Side-chain replacements in a minibinder against a Hirschia PH domain-containing protein

The target was a PH domain-containing protein from Hirschia, possibly a single domain of it, with this sequence: MPKADMELDRWLKGLTQIIGEVLWRDWDPMDINEDPTSIDVYDPLVPGILRLLLNDAEPSEVADHLWKLEEEDLKLSVSQADTVDAANMLVNETHIYMDEHPQPNTYK

The starting design was a minibinder of 89 residues: SSSEVSKARVLFLEHLLDHVLRNIGKMSEEERKKRLSALARVVQNFNLADIEGLKRMVEKLKAEEGSPQIEALINVIEERIEELEEELQ

The predicted pose of the binder on its target:
């Protein structure tokens, strides 16, 4: 029980890091990623996106979530194409991670 | 939940503030004004309900060398804190 919980926690932290890196590298609506010390700035936004990805959200659902952050929370005018591209990257990188790192067997 | 969303928003805003303050000496005057104004807009538009997080941001701003933009941002955040404290009465 505790060992299985530790394995899932490490797996989730790995995926959390991937999502944070995609947000910083490929989304970056605040235009700050030229500064490598900013790599963790978007990390507080990861849990909401992680929840979507763990529930098999379609790229369009992820894009809608990002667009809400851009429009409602940040008051930004961002290209929908850029938002869709970031959402596709989030889904694709998550699938690559899951293929390389199968989710631990905590459900069996 | 609404509380978890508000804490995440304040934490994100605090991370943005940390980034701006770390780089403020390298920024042009134009870029500095642009970044600090953007933070002020976010404070005014987010539903920010984490008083302790907002207070941490004020302390960080007060530790900086004063400027009209720094003072404006402090005022916006302090006004939000006052609103929240009044709601608790």
């Amino acid at each position: 029980m505790p060992k299985a919980d530790m394995e899932l926690d490490r797996w989730l932290k790995g995926l959390t890091q991937i999502i944070g890196e995609v947000l910083w590298r490929d989304w970056d609506p605040m235009d700050i990623n030229e500064d490598p010390t900013s790599i963790d700035v978007y990390d507080p936004l990861v849990p909401g996106i992680l929840r979507l990805l763990l529930n098999d959200a379609e790229p369009s659902e992820v894009a809608d979530h990002l667009w809400k952050l851009e429009e409602e929370d940040l008051k930004l005018s961002v290209s929908q194409a850029d938002t869709v591209d970031a959402a596709n990257m989030l889904v694709n990188e998550t699938h690559i991670y899951m293929d390389e790192h199968p989710q631990p067997n905590t459900y069996k | 939940s609404s509380s978890e969303v508000s804490k995440a928003r304040v934490l994100f805003l605090e991370h943005l503030l940390d980034h701006v303050l770390r780089n403020i000496g390298k920024m042009s005057e134009e870029e500095r004004k642009k970044r600090l104004s953007a933070l002020a807009r976010v404070v005014q538009n987010f539903n920010l309900a984490d008083i302790e997080g907002l207070k941490r941001m004020v302390e960080k701003l007060k530790a900086e060398e004063g400027s009209p933009q720094i003072e404006a941002l402090i005022n916006v955040i302090e006004e939000r804190i006052e609103e929240l404290e009044e709601e608790l009465q």

The site combined helices and loops of the target. Its nonpolar surface included M30, I32, V41, Y42, P44, L45 and L74, accompanied by acidic D31, D35, D40 and D73, polar T37 and S38, and basic K75. The binder faced it mainly with its first two helices.

All structures and outcomes below were computed, so the effects on binding, however plausible, were predictions and not measurements. Each trial was made from, and compared with, the best design up to that point, called the reference.

Trial 1. L16V+R22Y+N23H altered the binder's first helix, where L16 had rested against target M30 and V41, R22 had hydrogen-bonded to the backbone of target T37, and N23 to target D35. The variant came out far behind in the prediction. It could not be placed on the target reliably, leaving its contacts unknown. Shortening a nonpolar side chain while exchanging hydrogen-bond donors may have removed too much support, but no single replacement could be blamed.

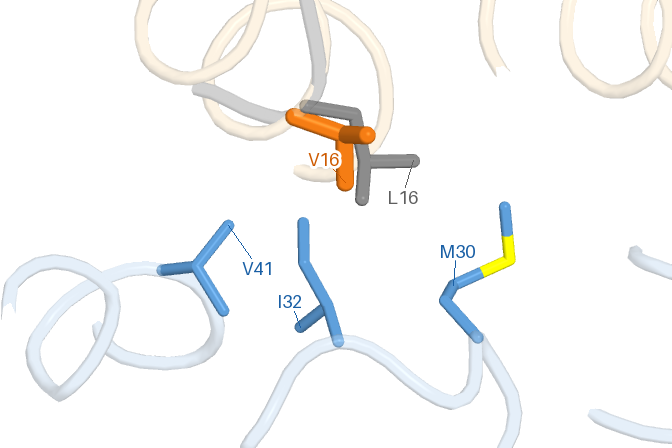
Binder L16V beside target M30, I32 and V41, with the old side chain in gray, the new one in orange and target residues in blue. The close-ups each come from a single predicted structure, whose polar contacts are dashed; some don't hold up in repeat predictions, and the text doesn't count them.

Trial 2. L11W+F12W+N45W introduced tryptophans into the first two helices. Binder L11 had touched target P44, F12 had lain against target V41, Y42, P44, L45 and L74, and N45 had met target K75. Predicted affinity was far lower, and no dependable bound arrangement emerged. The bulky indole rings may have crowded the interface, although their separate effects were not resolved.

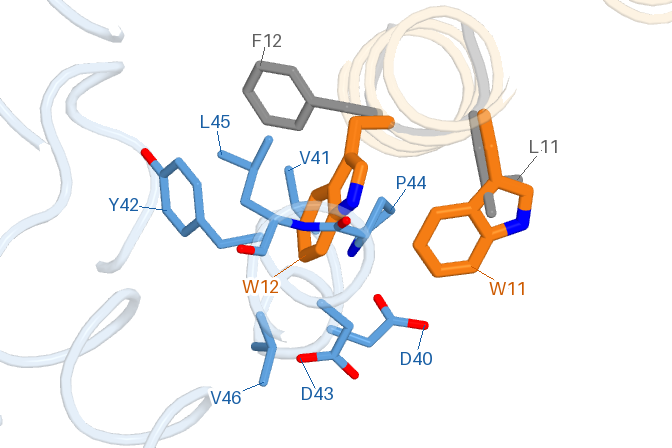
Binder F12W and L11W, overlaid beside the target stretch from D40 to V46.

Trial 3. I24K placed a charge at a first-helix position that had made no steady contact with the target. This design fell far behind in the prediction, and its position on the target was uncertain. Interface contacts did not explain the loss. One possibility was that isoleucine helped hold the binder's own helices together, a job poorly suited to lysine.

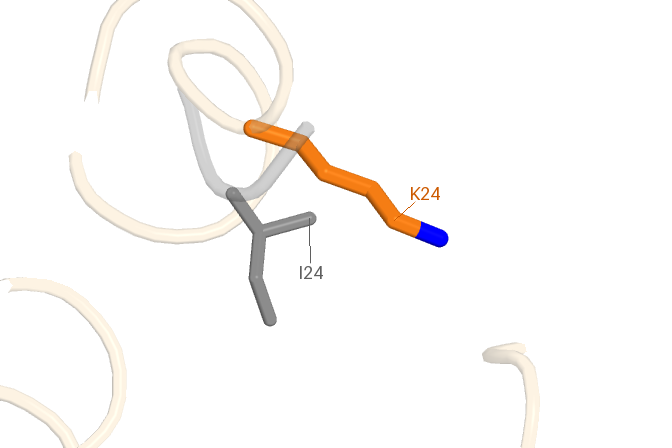
Binder I24K, with no target residue near enough to be drawn.

Trial 4. H19F exchanged a first-helix histidine that had touched target I32, D35 and S38 and hydrogen-bonded to D35. The variant came out ahead in the prediction and became the reference. F19 kept those neighbors and also reached target V41. The histidine's hydrogen bond was gone, as were the bond from binder N23 to target D35 and the contact of binder F46 with target L74. A larger nonpolar ring between target I32 and V41 probably outweighed these losses, since exposed hydrogen bonds compete with water and often contribute little.

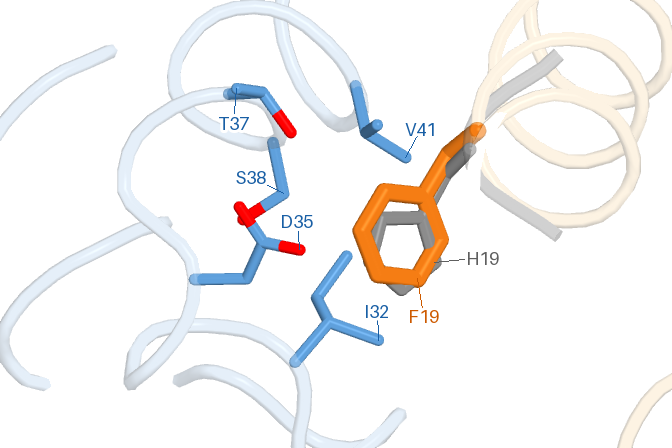
Binder H19F among target I32, D35, T37, S38 and V41.

Trial 5. R35K changed a second-helix arginine that had hydrogen-bonded to the backbone of target M30 and D31. Predicted affinity was lower. K35 only grazed target M30, D31 and I32, without those bonds. Because the positive charge was preserved, the likely cause was geometry: arginine reaches farther, and its flat guanidinium group can donate to neighboring backbone carbonyls at once.

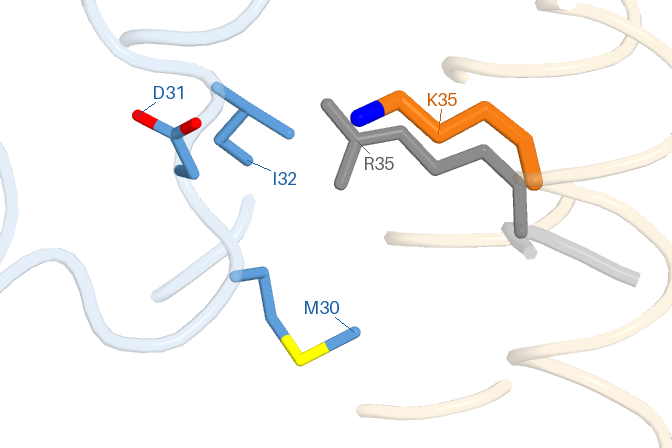
Binder R35K beside target M30, D31 and I32.

Trial 6. G25K added a side chain to the first helix where glycine had no lasting target contact. The prediction put it about level with the reference, and it was not kept. K25 also stayed clear of the target, presumably facing solvent. Binder F46 regained its contact with target L74, with no evident benefit.

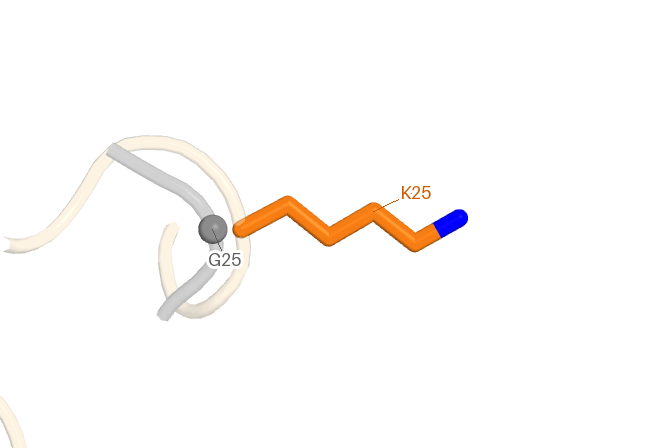
Binder G25K, with no target residue within drawing range.

Trial 7. A8V+R22M+R35E involved both interface helices. Binder A8 had brushed target P44, while R22 had bonded to the target backbone at T37, and R35 at M30 and D31. The combination came out far behind in the prediction. The binder adopted a different pose, with V8 against target Y42, P44 and L45, and neither M22 nor E35 steadily engaged. Their side chains could not donate the arginines' hydrogen bonds, and glutamate may also have been repelled by target D31.

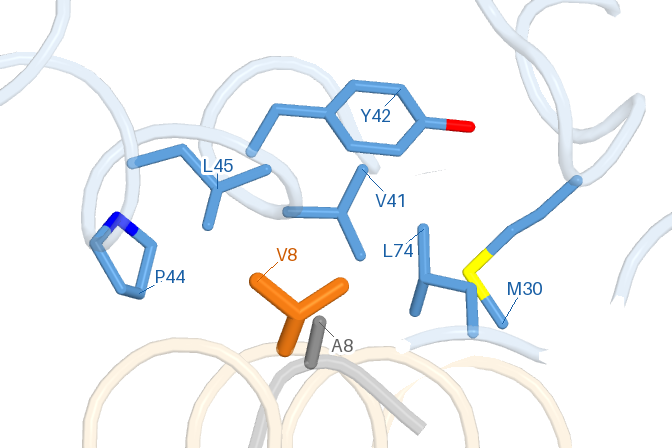
Binder A8V in an overlay with target M30, V41, Y42, P44, L45 and L74.

Trial 8. R41N shortened a second-helix residue that had no consistent partner on the target. Predicted affinity was essentially unchanged, so the reference stood. Binder N41 made only glancing contact with target K75, suggesting that neither side chain contributed much here.

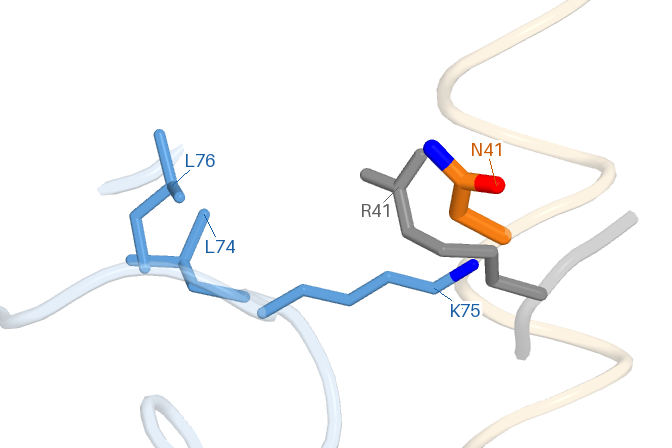
Binder R41N near target L74, K75 and L76.

Trial 9. L16M replaced the first-helix leucine that had sat against target M30 and V41. The variant came out behind in the prediction. Yet M16 retained both neighbors and added target I32, while binder F46 again met target L74, so the contacts alone did not account for the result. Flexible methionine may have cost more to hold in place than branched leucine.

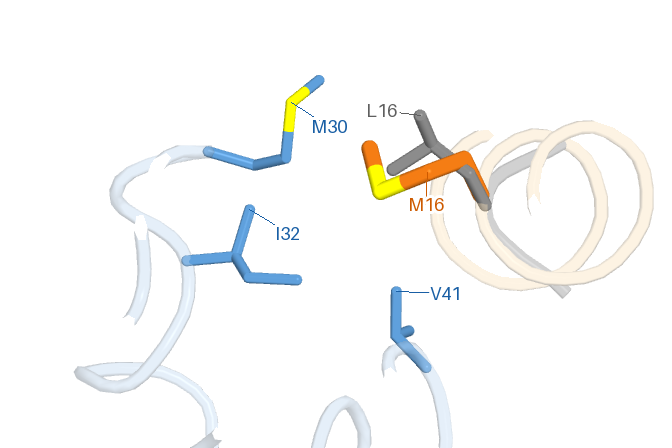
Binder L16M beside target M30, I32 and V41.

Trial 10. L11Y put an aromatic ring on the first helix where leucine had leaned on target P44. Predicted affinity was much lower, and the complex had no trustworthy pose. Although aromatic rings often stack well on proline, this position may have lacked room for one. That reading also fitted trial 2, which included tryptophan here.

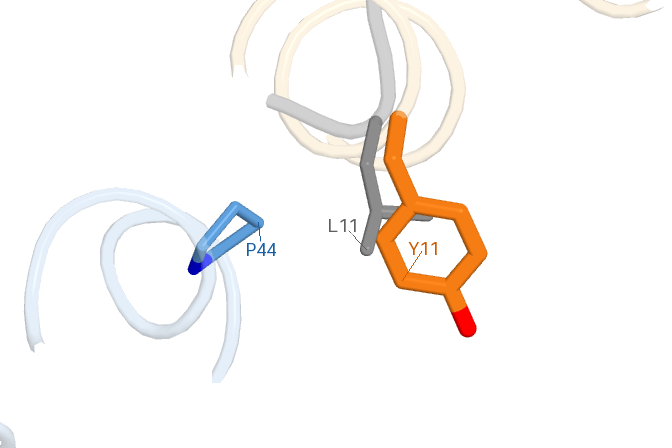
Binder L11Y, overlaid beside target P44.

Trial 11. L16F+F19Y+R35D altered a cluster of binder residues. L16 had contacted target M30 and V41, F19 had covered target I32, D35, S38 and V41, and R35 had held the backbone of target M30 and D31. The prediction placed this design behind the reference. The binder sat differently: F16 lay on target P44 and P47, Y19 skimmed target R51, and D35 of the binder had no steady partner. Added bulk, a new hydroxyl or an acid facing an acidic loop could each have disfavored the earlier arrangement.

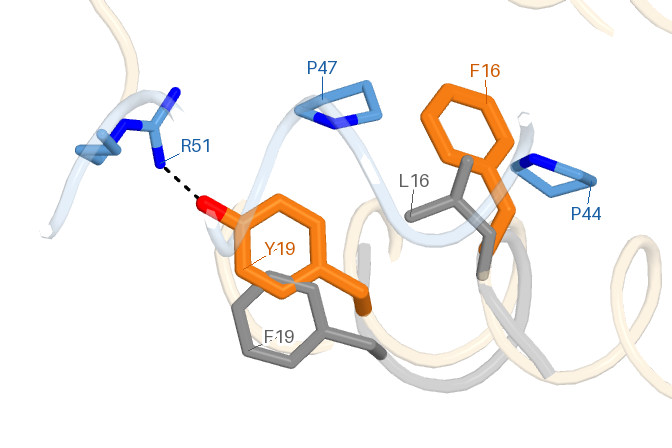
Binder F19Y and L16F in an overlay with target P44, P47 and R51.

Trial 12. S3E+R9L+L36F spanned the first two helices. Binder R9 had lain against target D73 and formed a salt bridge with it, whereas S3 and L36 had no steady target contacts. Predicted affinity was higher, and all three replacements joined H19F in the reference. L9 still touched target D73, E3 and F36 stayed off the target, and binder K34 gained a salt bridge to target D31. The old bridge was apparently dispensable in this combination. F36 might have adjusted the binder's internal packing, but the gain could not be assigned to any one replacement.

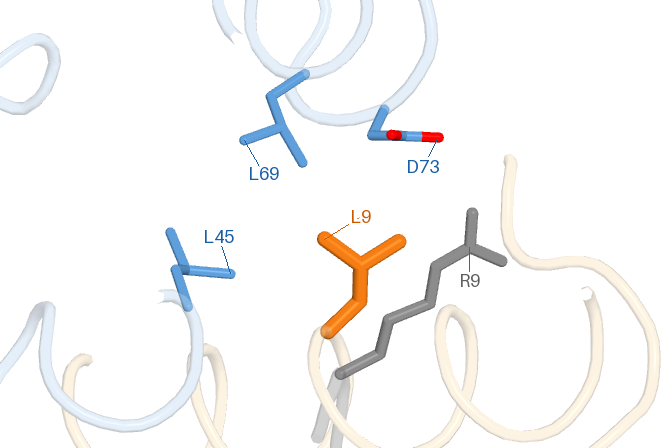
Binder R9L near target L45, L69 and D73.

Trial 13. R35K was applied to the updated reference, in which the arginine still bonded to the backbone of target M30 and D31. Once more, lysine came out behind in the prediction. K35 rested on target I32 but made neither bond, strengthening the inference that positive charge alone was insufficient here.

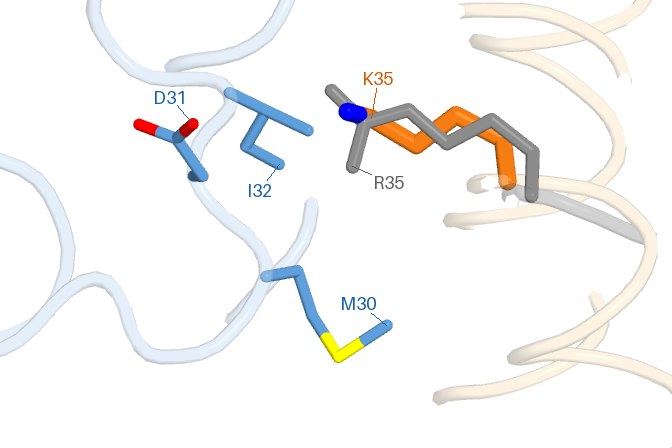
Binder R35K next to target M30, D31 and I32.

Trial 14. H15D+K26R+R35Y changed both interface helices. Binder H15 had lain against target D40, V41 and P44, K26 had lightly touched target D35, and R35 had bonded to the backbone of target M30 and D31. Predicted affinity was far lower. None of the new side chains kept a steady target contact. Repulsion between binder D15 and target D40, together with loss of the arginine's bonds, offered a plausible explanation.

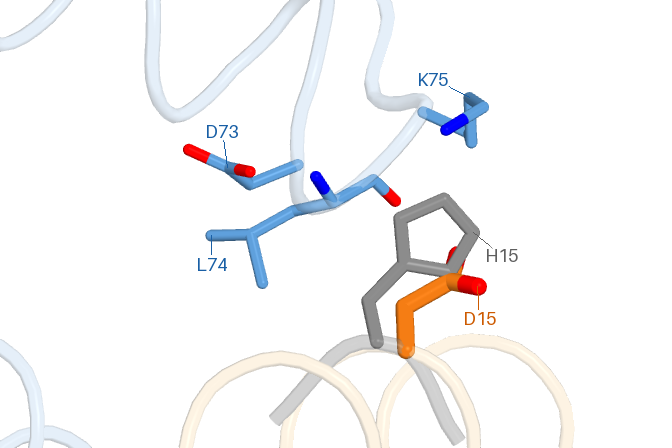
Binder H15D in an overlay with target D73, L74 and K75.

Trial 15. L16F+R22D+R35K replaced the binder leucine that touched target V41 and the arginines bonded to the target backbone at T37 and at M30 and D31. This variant finished behind in the prediction. F16 contacted target M30, I32 and V41, while K35 met target I32 and bonded to the backbone of target D31. D22 was disengaged, and binder H15 lost contact with target D40. Broader nonpolar contact seemingly failed to make up for the missing hydrogen bonds, though the ring itself may also have fitted poorly.

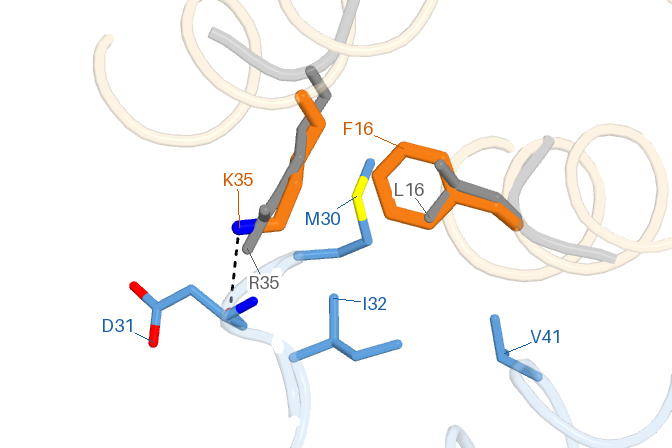
Binder L16F and R35K beside target M30, D31, I32 and V41.

Trial 16. H15K+L16A+N23P lay entirely in the first helix. Binder H15 had contacted target D40, V41 and P44, L16 had met target V41, and N23 had just reached target D35 and T37. The design came out far behind in the prediction. K15 kept the histidine's neighbors and added a salt bridge to target D40, A16 touched target M30 instead of V41, and binder R35 gained contact with target I32. Proline's tendency to disrupt helices and alanine's small surface may have outweighed any benefit from the bridge.

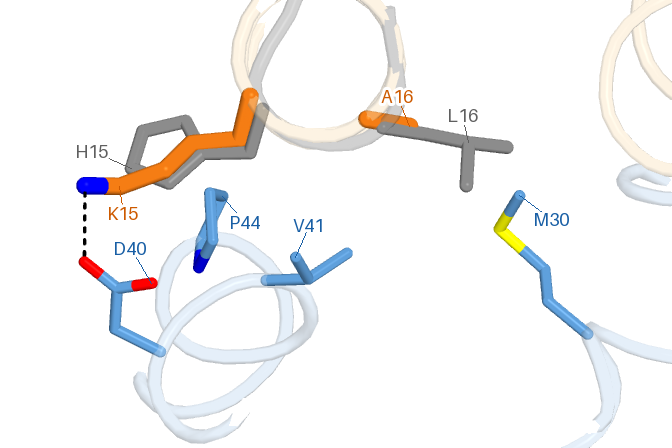
Binder H15K and L16A beside target M30, D40, V41 and P44.

Trial 17. K33A trimmed a second-helix lysine that had no persistent target contact. Predicted affinity stayed about the same, and the replacement was not adopted. A33 likewise made no steady contact, as expected of an outward-facing position that could accept either helix-friendly residue.

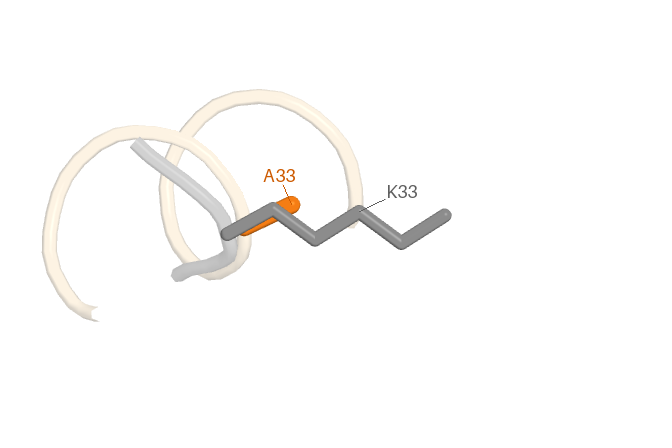
Binder K33A, with no target residue close enough to appear.

The best design was the reference established in trial 12. It carried S3E+R9L+H19F+L36F, had a confidently modelled interface and came out far ahead of the starting design in the prediction. Its sequence was: SSEEVSKALVLFLEHLLDFVLRNIGKMSEEERKKRFSALARVVQNFNLADIEGLKRMVEKLKAEEGSPQIEALINVIEERIEELEEELQ

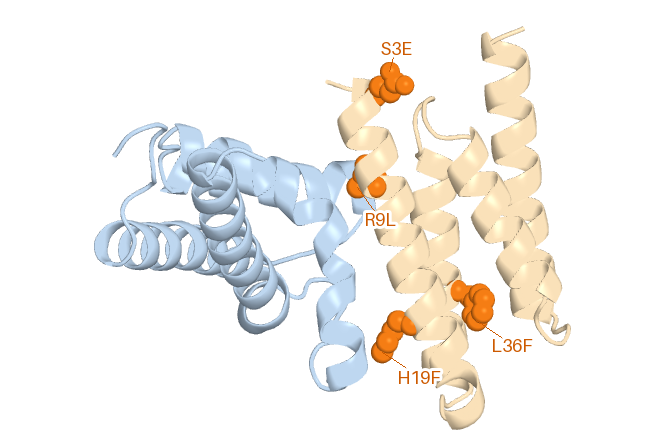
The whole final complex, with the target in pale blue, the binder in pale orange and the side chains changed by S3E+R9L+H19F+L36F as orange spheres.

For this target, the predictions favored a closely fitted nonpolar face on the binder's first helix. Phenylalanine at position 19, against target I32 and V41, was the only improvement traced to a single replacement. Leucine was preferred to methionine at binder position 16, beside target V41, and to tyrosine at position 11, beside target P44. Binder F12 spread across target M30, V41, Y42, P44, L45 and L74, and binder H15 covered target D40, V41 and P44, although neither was varied alone. Leucine at binder position 9 was favored in company with E3 and F36.

Around that face, the predictions favored hydrogen bonds to the target backbone. The clearest case was arginine at binder position 35, reaching target M30 and D31, where even lysine fell short. Support for binder R22 at target T37 came only from combined replacements. The second helix completed the modelled interface, with K34 paired to target D31, V42 against target L74, and R41 and N45 against target K75. The predictions argued against a bulky ring at binder position 11, lysine in place of I24 and, less directly, acidic side chains at positions 15, 22 and 35 or proline within the first helix.